Designing a nanobody against a YdaS family helix-turn-helix protein

How does a binder grip a surface that mixes water-loving charges with greasy rings? The site on this YdaS family helix-turn-helix protein from Burkholderiales sets aspartates, glutamate and arginines beside tryptophans and prolines. Covering the rings sheds water favorably, but covering a charge is costly unless it gains a polar partner.

Target sequence: MSTHNPSVPAIQEAIRRAGGTQSALARLLGKKQPHIYKWLHSRNPLRPENCRAIELATGVRRQDLRPDDWWVHWPELAAPAQTPTQEAEHA

Starting nanobody: QVQLQESGGGTVQPGGSLKLSCSAAPESSYIITAMGWFRQAPGQEREFVAGISWRSGSTYYADSVKGRFTISRDNAMNAVYLQMNSVKAEDTAVYYCAASVRRRSSSYPYSELYWGQGTQVTVSS

Predicted starting complex, target first:
């Protein structure tokens, strides 16, 4: 039975970066270990505010924590198409 | 590597309608996770317009276009469409198709974002 929480692999990487245990990640986030356990077993993707917290604490990107819809929550993280520079030539 | 091809841009009167299309040609090692549309008007930052999750079909819209634009997909064709209704002058922009993908075999699902070249939509009286 597979769960379809797309956040789980990135949460697992965050755990690895924090020192390899759920308790270590919880400590970095100011949370208790059962919070991390619930995240890993949730049917739902990790909430955006928790994605930001994990990124700040571990460097695991928000885009990887919500791979299906991160651009909805953080459109500023989408790489813009580079257009010809207006400020260099017309200023 | 994913190639995106947009079509459907053009000039439309206020209150009118226009349909944009985008097809993706991913290499076999990539899985599309989402597709959608961004837009950029001159002198402004690129902004999110609409997106669709590839697996679930869930749709998302910027507040400025809710109720007027509809995103849809064709999974078999790797295509996404943006139906633009009741267009306003503020909708004038270059519209970019975007695809979020990951590598099929990666143990860590590193997301990558690919862009089309853009198609101009102009709303003029």
């Amino acid at each position: 039975m597979s769960t379809h929480n797309p956040s789980v692999p990135a949460i697992q990487e965050a755990i690895r970066r924090a020192g390899g245990t759920q308790s270590a990640l919880a400590r970095l986030l100011g949370k208790k270990q059962p919070h991390i356990y619930k995240w890993l077993h949730s049917r739902n993707p990790l909430r955006p505010e928790n994605c930001r917290a994990i990124e700040l604490a571990t460097g695991v990107r928000r885009q990887d924590l919500r791979p299906d819809d991160w651009w909805v929550h953080w459109p500023e993280l989408a790489a813009p198409a580079q257009t010809p520079t207006q400020e260099a030539e017309h200023a | 590597q994913v190639q995106l091809q947009e079509s459907g841009g053009g000039t439309v009167q206020p209150g009118g309608s226009l349909k944009l299309s985008c097809s993706a040609a991913p290499e076999s090692s990539y899985i599309i996770t989402a597709m959608g549309w961004f837009r950029q008007a001159p002198g402004q930052e690129r902004e999110f317009v609409a997106g669709i999750s590839w697996r679930s079909g869930s749709t998302y819209y910027a507040d400025s276009v809710k109720g007027r634009f509809t995103i849809s997909r064709d999974n078999a064709m790797n295509a996404v469409y943006l139906q633009m209704n009741s267009v306003k002058a503020e909708d004038t922009a270059v519209y970019y198709c975007a695809a979020s993908v990951r590598r099929r075999s990666s143990s860590y699902p590193y997301s990558e974002l690919y862009w089309g070249q853009g198609t101009q939509v102009t709303v003029s009286s």

Residues are numbered sequentially along each chain, without an antibody numbering scheme. Every structure and outcome here is a computed prediction, with no affinity measurement behind it.

At the start, the binder's Ala34, Phe38, Ala98, Ser100 and Leu113 surround target Trp71. Its CDR2 loop meets target Asp68, Asp69 and Val72, while CDR3 reaches target Pro9, Glu13 and the stretch from Arg61 to Asp64. Each mutant is compared with the parent sequence, meaning the best design so far.

1. What comes of Gly51Ser + Pro109Ile, in the binder's CDR2 and CDR3? Predicted binding is unchanged, and the parent sequence stays. Gly51 only grazes target Trp71, whereas serine packs against it and forms a hydrogen bond. Ile109 rests on target Pro9, as the proline does. The binder shifts, and its Ser100 gains a hydrogen bond to the backbone of target Pro67. The new bonds bring no net gain, though the pairing could hide opposing effects.

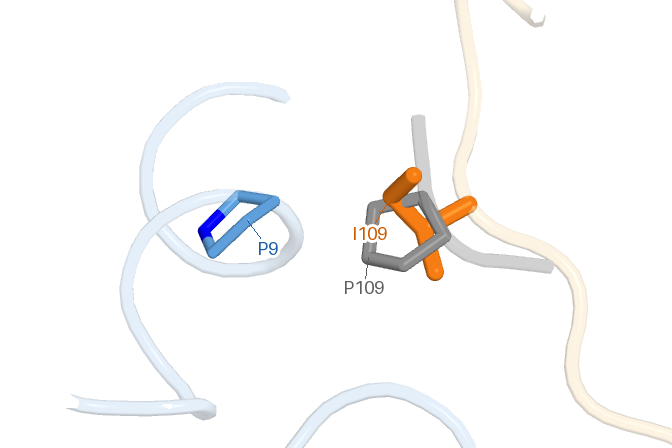
Pro109Ile beside target Pro9, with the old side chain in gray, the new one in orange and the target in blue. Dashes in these pictures mark polar contacts in a single prediction; the text goes by what most predictions agree on, which may be fewer bonds.

2. And Pro109Asn alone? It is predicted to be neutral and is not kept. Asparagine lies against target Pro9 just as proline does. Since a ring, a branched hydrocarbon and an amide all make this contact, the position seems undemanding.

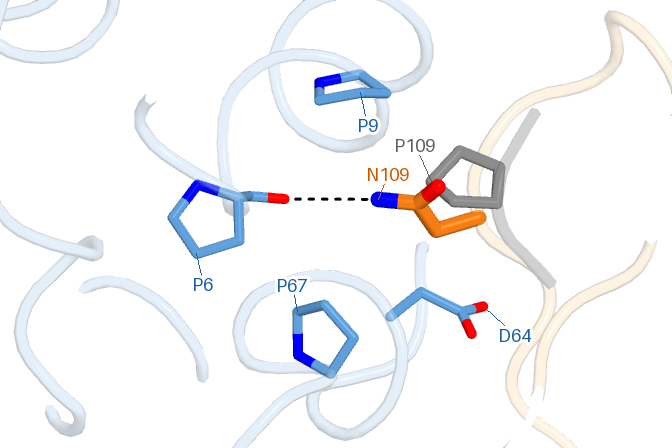
Pro109Asn with target Pro6, Pro9, Asp64 and Pro67.

3. What does Arg55Met do in CDR2? The mutant scores level with the parent sequence, so arginine stays. Arg55 has no lasting partner on the target, while methionine reaches target His4. That residue lies in a loop near the chain's beginning, where a contact may be too mobile to matter.

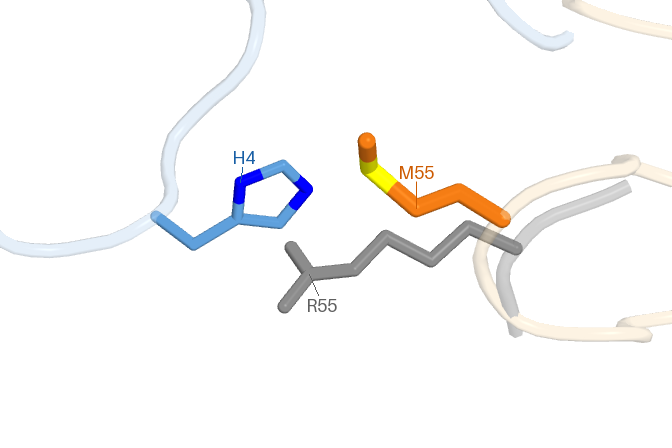
Arg55Met with target His4.

4. How does Met35Thr + Ala98Val fare, in CDR1 and CDR3? The modelled interaction holds steady, and neither mutation is retained. Binder residue 35 only brushes target Trp71 in either form, and Val98 lies against that ring as alanine does. Farther off, binder Tyr108 picks up target Val60 and cedes target Ala10 to binder Pro109. The packing seems to be rearranged more than improved.

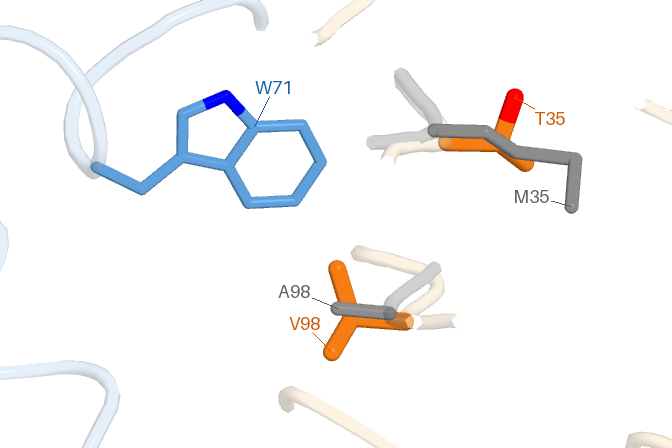
Met35Thr + Ala98Val with target Trp71.

5. What follows from Tyr108Asp in CDR3? Predicted binding is reduced, and tyrosine stays. Its ring lies against target Ala10, Glu13 and Asp64, and it hydrogen-bonds to Asp64. The mutant cannot be placed reliably, so its contacts are unknown. Aspartate probably both removes a broad packing surface and brings a negative charge near acidic side chains.

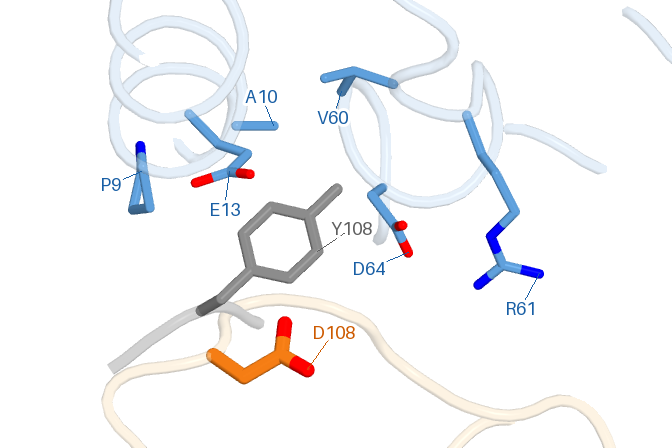
Tyr108Asp, laid onto the parent's pose, with target Ala10, Glu13, Arg61 and Asp64.

6. What about Tyr60Ile in CDR2? The prediction is neutral, leaving the parent sequence in place. Isoleucine preserves tyrosine's packing on target Asp69 and Val72 but cannot hydrogen-bond to Asp69. Binder Ala34 meanwhile gains contact with target Asp68. The tyrosine's hydrogen bond appears dispensable here.

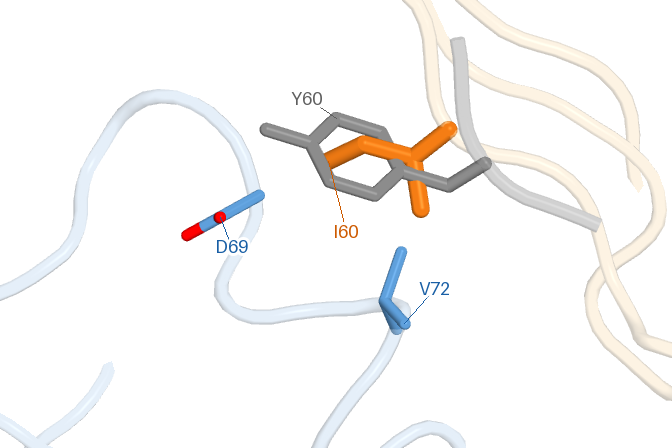
Tyr60Ile with target Asp69 and Val72.

7. How does Tyr60Asp compare? The modelled interaction gets stronger, and this mutant becomes the parent sequence. Aspartate gives up the contacts with target Asp69 and only skims target Val72 and His73. The binder resettles: Thr33 packs against target Asp68 and hydrogen-bonds to its backbone, and Ala34 meets target Asp69. However, binder Phe48 leaves target Val72, and binder Tyr108 loses target Glu13 and its hydrogen bond to Asp64. The gain may come from the new seating, since the aspartate's own contacts do not explain it.

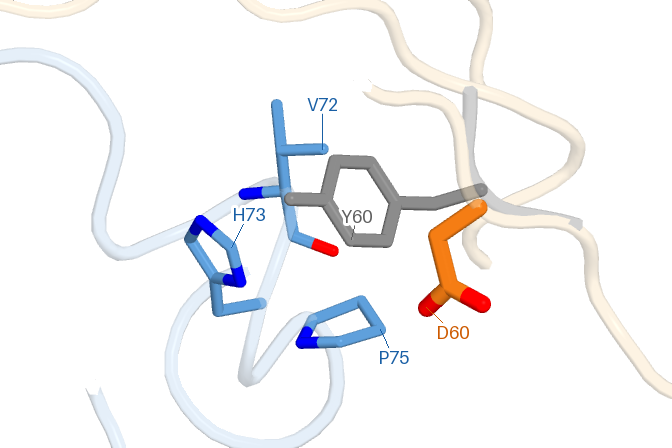
Tyr60Asp, with the old binder laid onto the new pose, near target Val72, His73 and Pro75.

8. What happens with Gly36Arg + Ser58Pro, in CDR1 and CDR2? The mutant scores far below the parent sequence and is dropped. Gly36 sits at the edge of target Trp71, Ser58 has no stable target contact, and no dependable pose emerges for the mutant. Arginine may crowd the tryptophan, or proline may distort CDR2; the pair cannot tell us which.

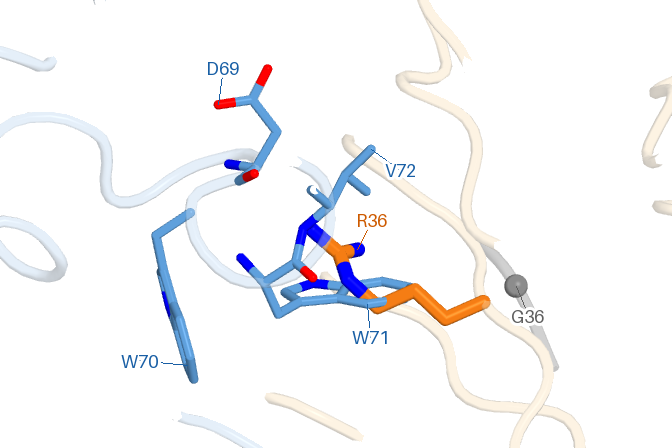
Gly36Arg, laid onto the parent's pose, with target Asp69, Trp70, Trp71 and Val72.

9. What is the effect of Ser111Leu in CDR3? It is predicted to be deleterious, so serine remains. In the current parent, Ser111 hydrogen-bonds to the backbone of target Pro67. Leucine instead packs against target Asp68 and Trp70, and the binder moves. Extra hydrocarbon apparently does not repay the loss of a small polar side chain.

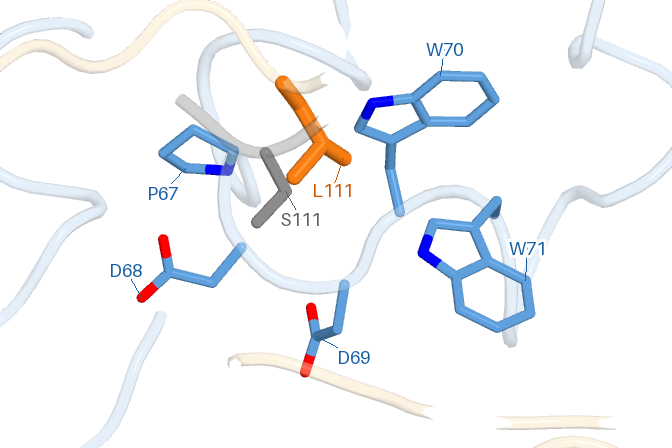
Ser111Leu with target Pro67, Asp68, Trp70 and Trp71.

10. Where does Ala34Ser in CDR1 lead? The modelled interaction gets much weaker, and alanine is kept. Its methyl group lies against target Asp69 and Trp71, while the serine mutant yields no trustworthy pose. A hydroxyl is a small addition, but it may be costly to strip of water in a snug spot.

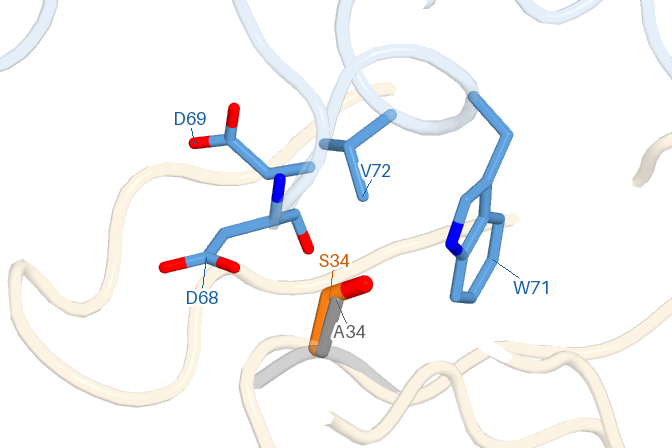
Ala34Ser, laid onto the parent's pose, with target Asp68, Asp69, Trp71 and Val72.

11. What does Ala98Pro do at the base of CDR3? Predicted binding is improved, and the mutation joins the parent sequence. Both residues lie against target Trp71, though the pose shifts. Valine, tried alongside Met35Thr, brought no gain, so added bulk alone is a doubtful explanation. Proline may steady the loop's backbone or fit the tryptophan's flat face better.

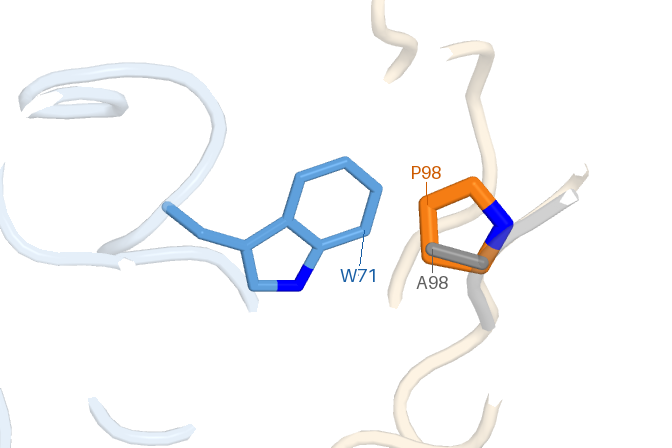
Ala98Pro with target Trp71.

12. How about Asp60Tyr + Tyr110Arg, in CDR2 and CDR3? This mutant scores above the parent sequence, and both mutations are carried forward. The restored Tyr60 packs against target Val72 and His73, where aspartate only grazes Val72. Arg110 keeps little of the tyrosine's contact with target Pro67. In the framework, binder Phe48 regains target Val72 and Phe38 meets target Pro75. Fuller packing may help, as may a positive charge near an acidic surface, but neither mutation can be credited alone.

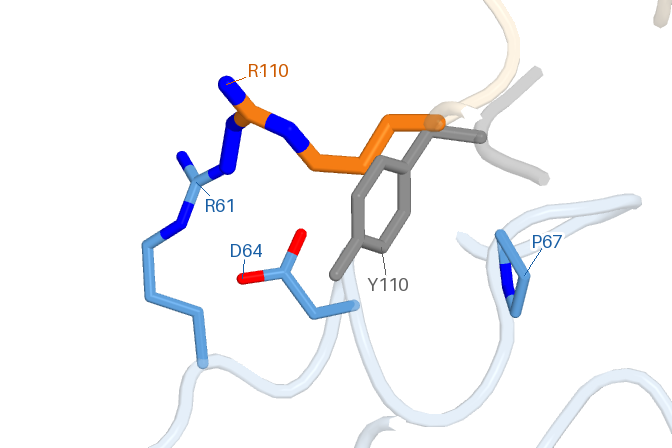
Tyr110Arg with target Arg61, Asp64 and Pro67.

13. What does Ala34Ser do in this newer background? Predicted binding is reduced, less steeply than before, and alanine stays. Serine keeps the packing on target Trp71, loses that on Asp69, and hydrogen-bonds to Trp71 and the Asp68 backbone. As the binder shifts, its Arg55 forms a salt bridge with target Asp68, and its Thr33 switches backbone partner from target Asp68 to Pro67. Binder Ser53 loses its bond to target Asp69, and binder Phe48 leaves target Pro75. The new polar contacts apparently fail to cover the cost of burying the hydroxyl and moving its neighbors.

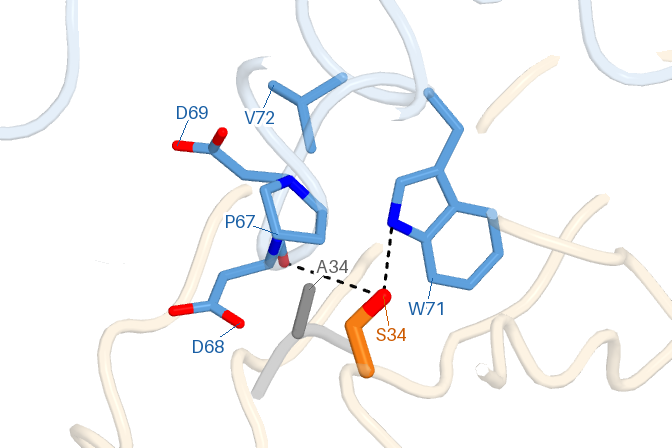
Ala34Ser with target Pro67, Asp68, Asp69, Trp71 and Val72.

14. And Gly51Ser by itself? It is predicted to be beneficial and enters the parent sequence. Glycine here just brushes target Val72, whereas serine packs against target Trp71 and hydrogen-bonds to it. The pose adjusts, with binder Thr33 moving from target Asp68 to Pro67 and binder Ala34 from target Asp69 to Asp68. Serine plausibly fills a gap beside the ring. It made the same contacts in the neutral first mutant, so either Pro109Ile masked its benefit or the benefit depends on the later mutations.

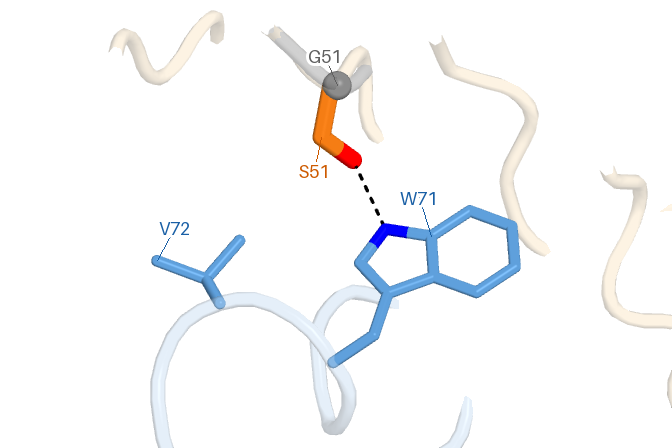
Gly51Ser, with the old binder laid onto the new pose, beside target Trp71 and Val72.

15. What results from Ser111Phe in CDR3? Predicted binding is sharply reduced, and the mutation is discarded. Ser111 now bonds through its backbone to target Arg61 and Asp64, and also packs against target Gln63 and hydrogen-bonds to that residue's backbone. Phenylalanine keeps the bonds to Arg61 and Asp64 but abandons Gln63, lying against Asp64 and Pro67 instead. Binder Phe48 and Trp115 gain contacts, while Thr33, Phe38 and Ser53 lose some, including Ser53's bond to the target Asp68 backbone. As with leucine, a bulky nonpolar group seems ill suited to this polar niche.

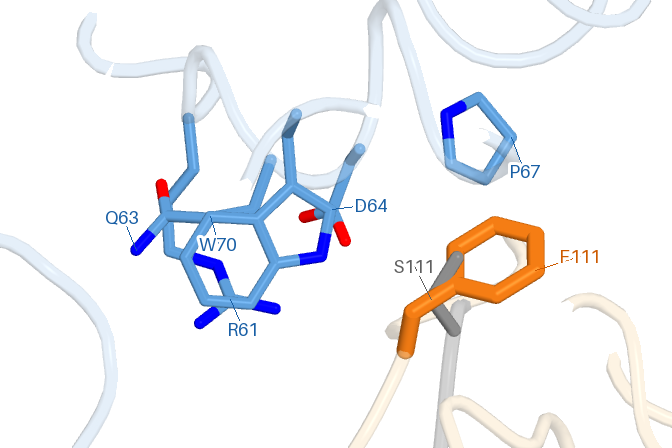
Ser111Phe with target Arg61, Gln63, Asp64, Pro67 and Trp70.

16. What does Ala99Ser do in CDR3? The modelled interaction becomes far weaker, so alanine is retained. Ala99 makes only glancing contact with target Trp71, and serine has no consistent target partner. Binder Thr33 loses its packing on target Pro67, and binder Phe38 and Arg46 lose target Ala79. So small a local change hardly explains the drop; perhaps the hydroxyl disturbs the shape of CDR3.

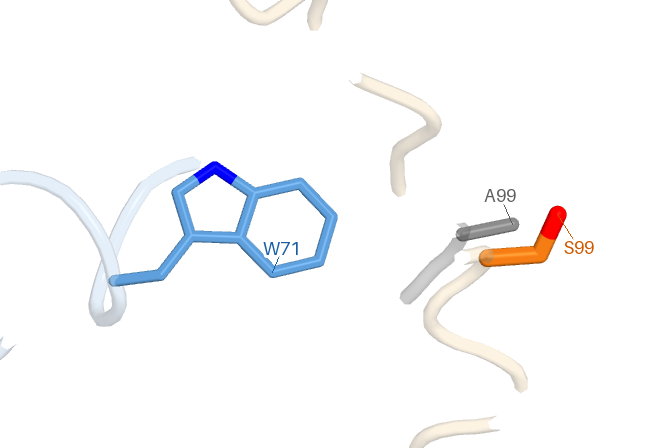
Ala99Ser with target Trp71.

The best design overall is mutant 14, which differs from the start by Gly51Ser + Ala98Pro + Tyr110Arg. It scores far above the starting nanobody, and its interface is predicted with confidence.

Final nanobody: QVQLQESGGGTVQPGGSLKLSCSAAPESSYIITAMGWFRQAPGQEREFVASISWRSGSTYYADSVKGRFTISRDNAMNAVYLQMNSVKAEDTAVYYCPASVRRRSSSYPRSELYWGQGTQVTVSS

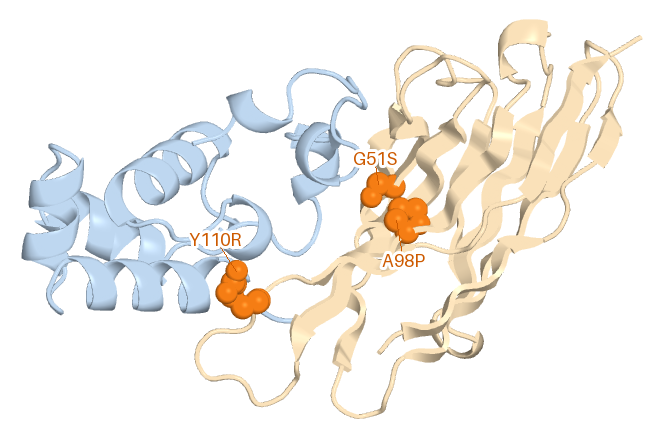
The final complex, with the target in pale blue, the binder in pale orange and the side chains that differ from the start as orange spheres.

What, then, does this target want? The predictions favor a close fit around target Trp71, with alanine at binder position 34, proline at 98 and, in this background, a hydrogen-bonding serine at 51. Binder Phe38, Ser100 and Leu113 complete that enclosure, though they were never varied. Along the target's charged stretch, the models favor binder Tyr108 against Glu13 and Asp64, and a small polar Ser111 bonded to Arg61, Gln63 and Asp64. Binder Arg110 forms a salt bridge with target Asp64 in the final model, but it also lies near the like charge of target Arg61 and was never tested alone.

Binder positions 55 and 109 look tolerant, and the preference at 60 seems to depend on the rest of the sequence. The predictions argue against aspartate at 108, bulky nonpolar residues at 111, serine at 34 or 99, and the combination Gly36Arg + Ser58Pro. Around this tryptophan, they favor a hydroxyl only where it finds a partner without spoiling the surrounding fit.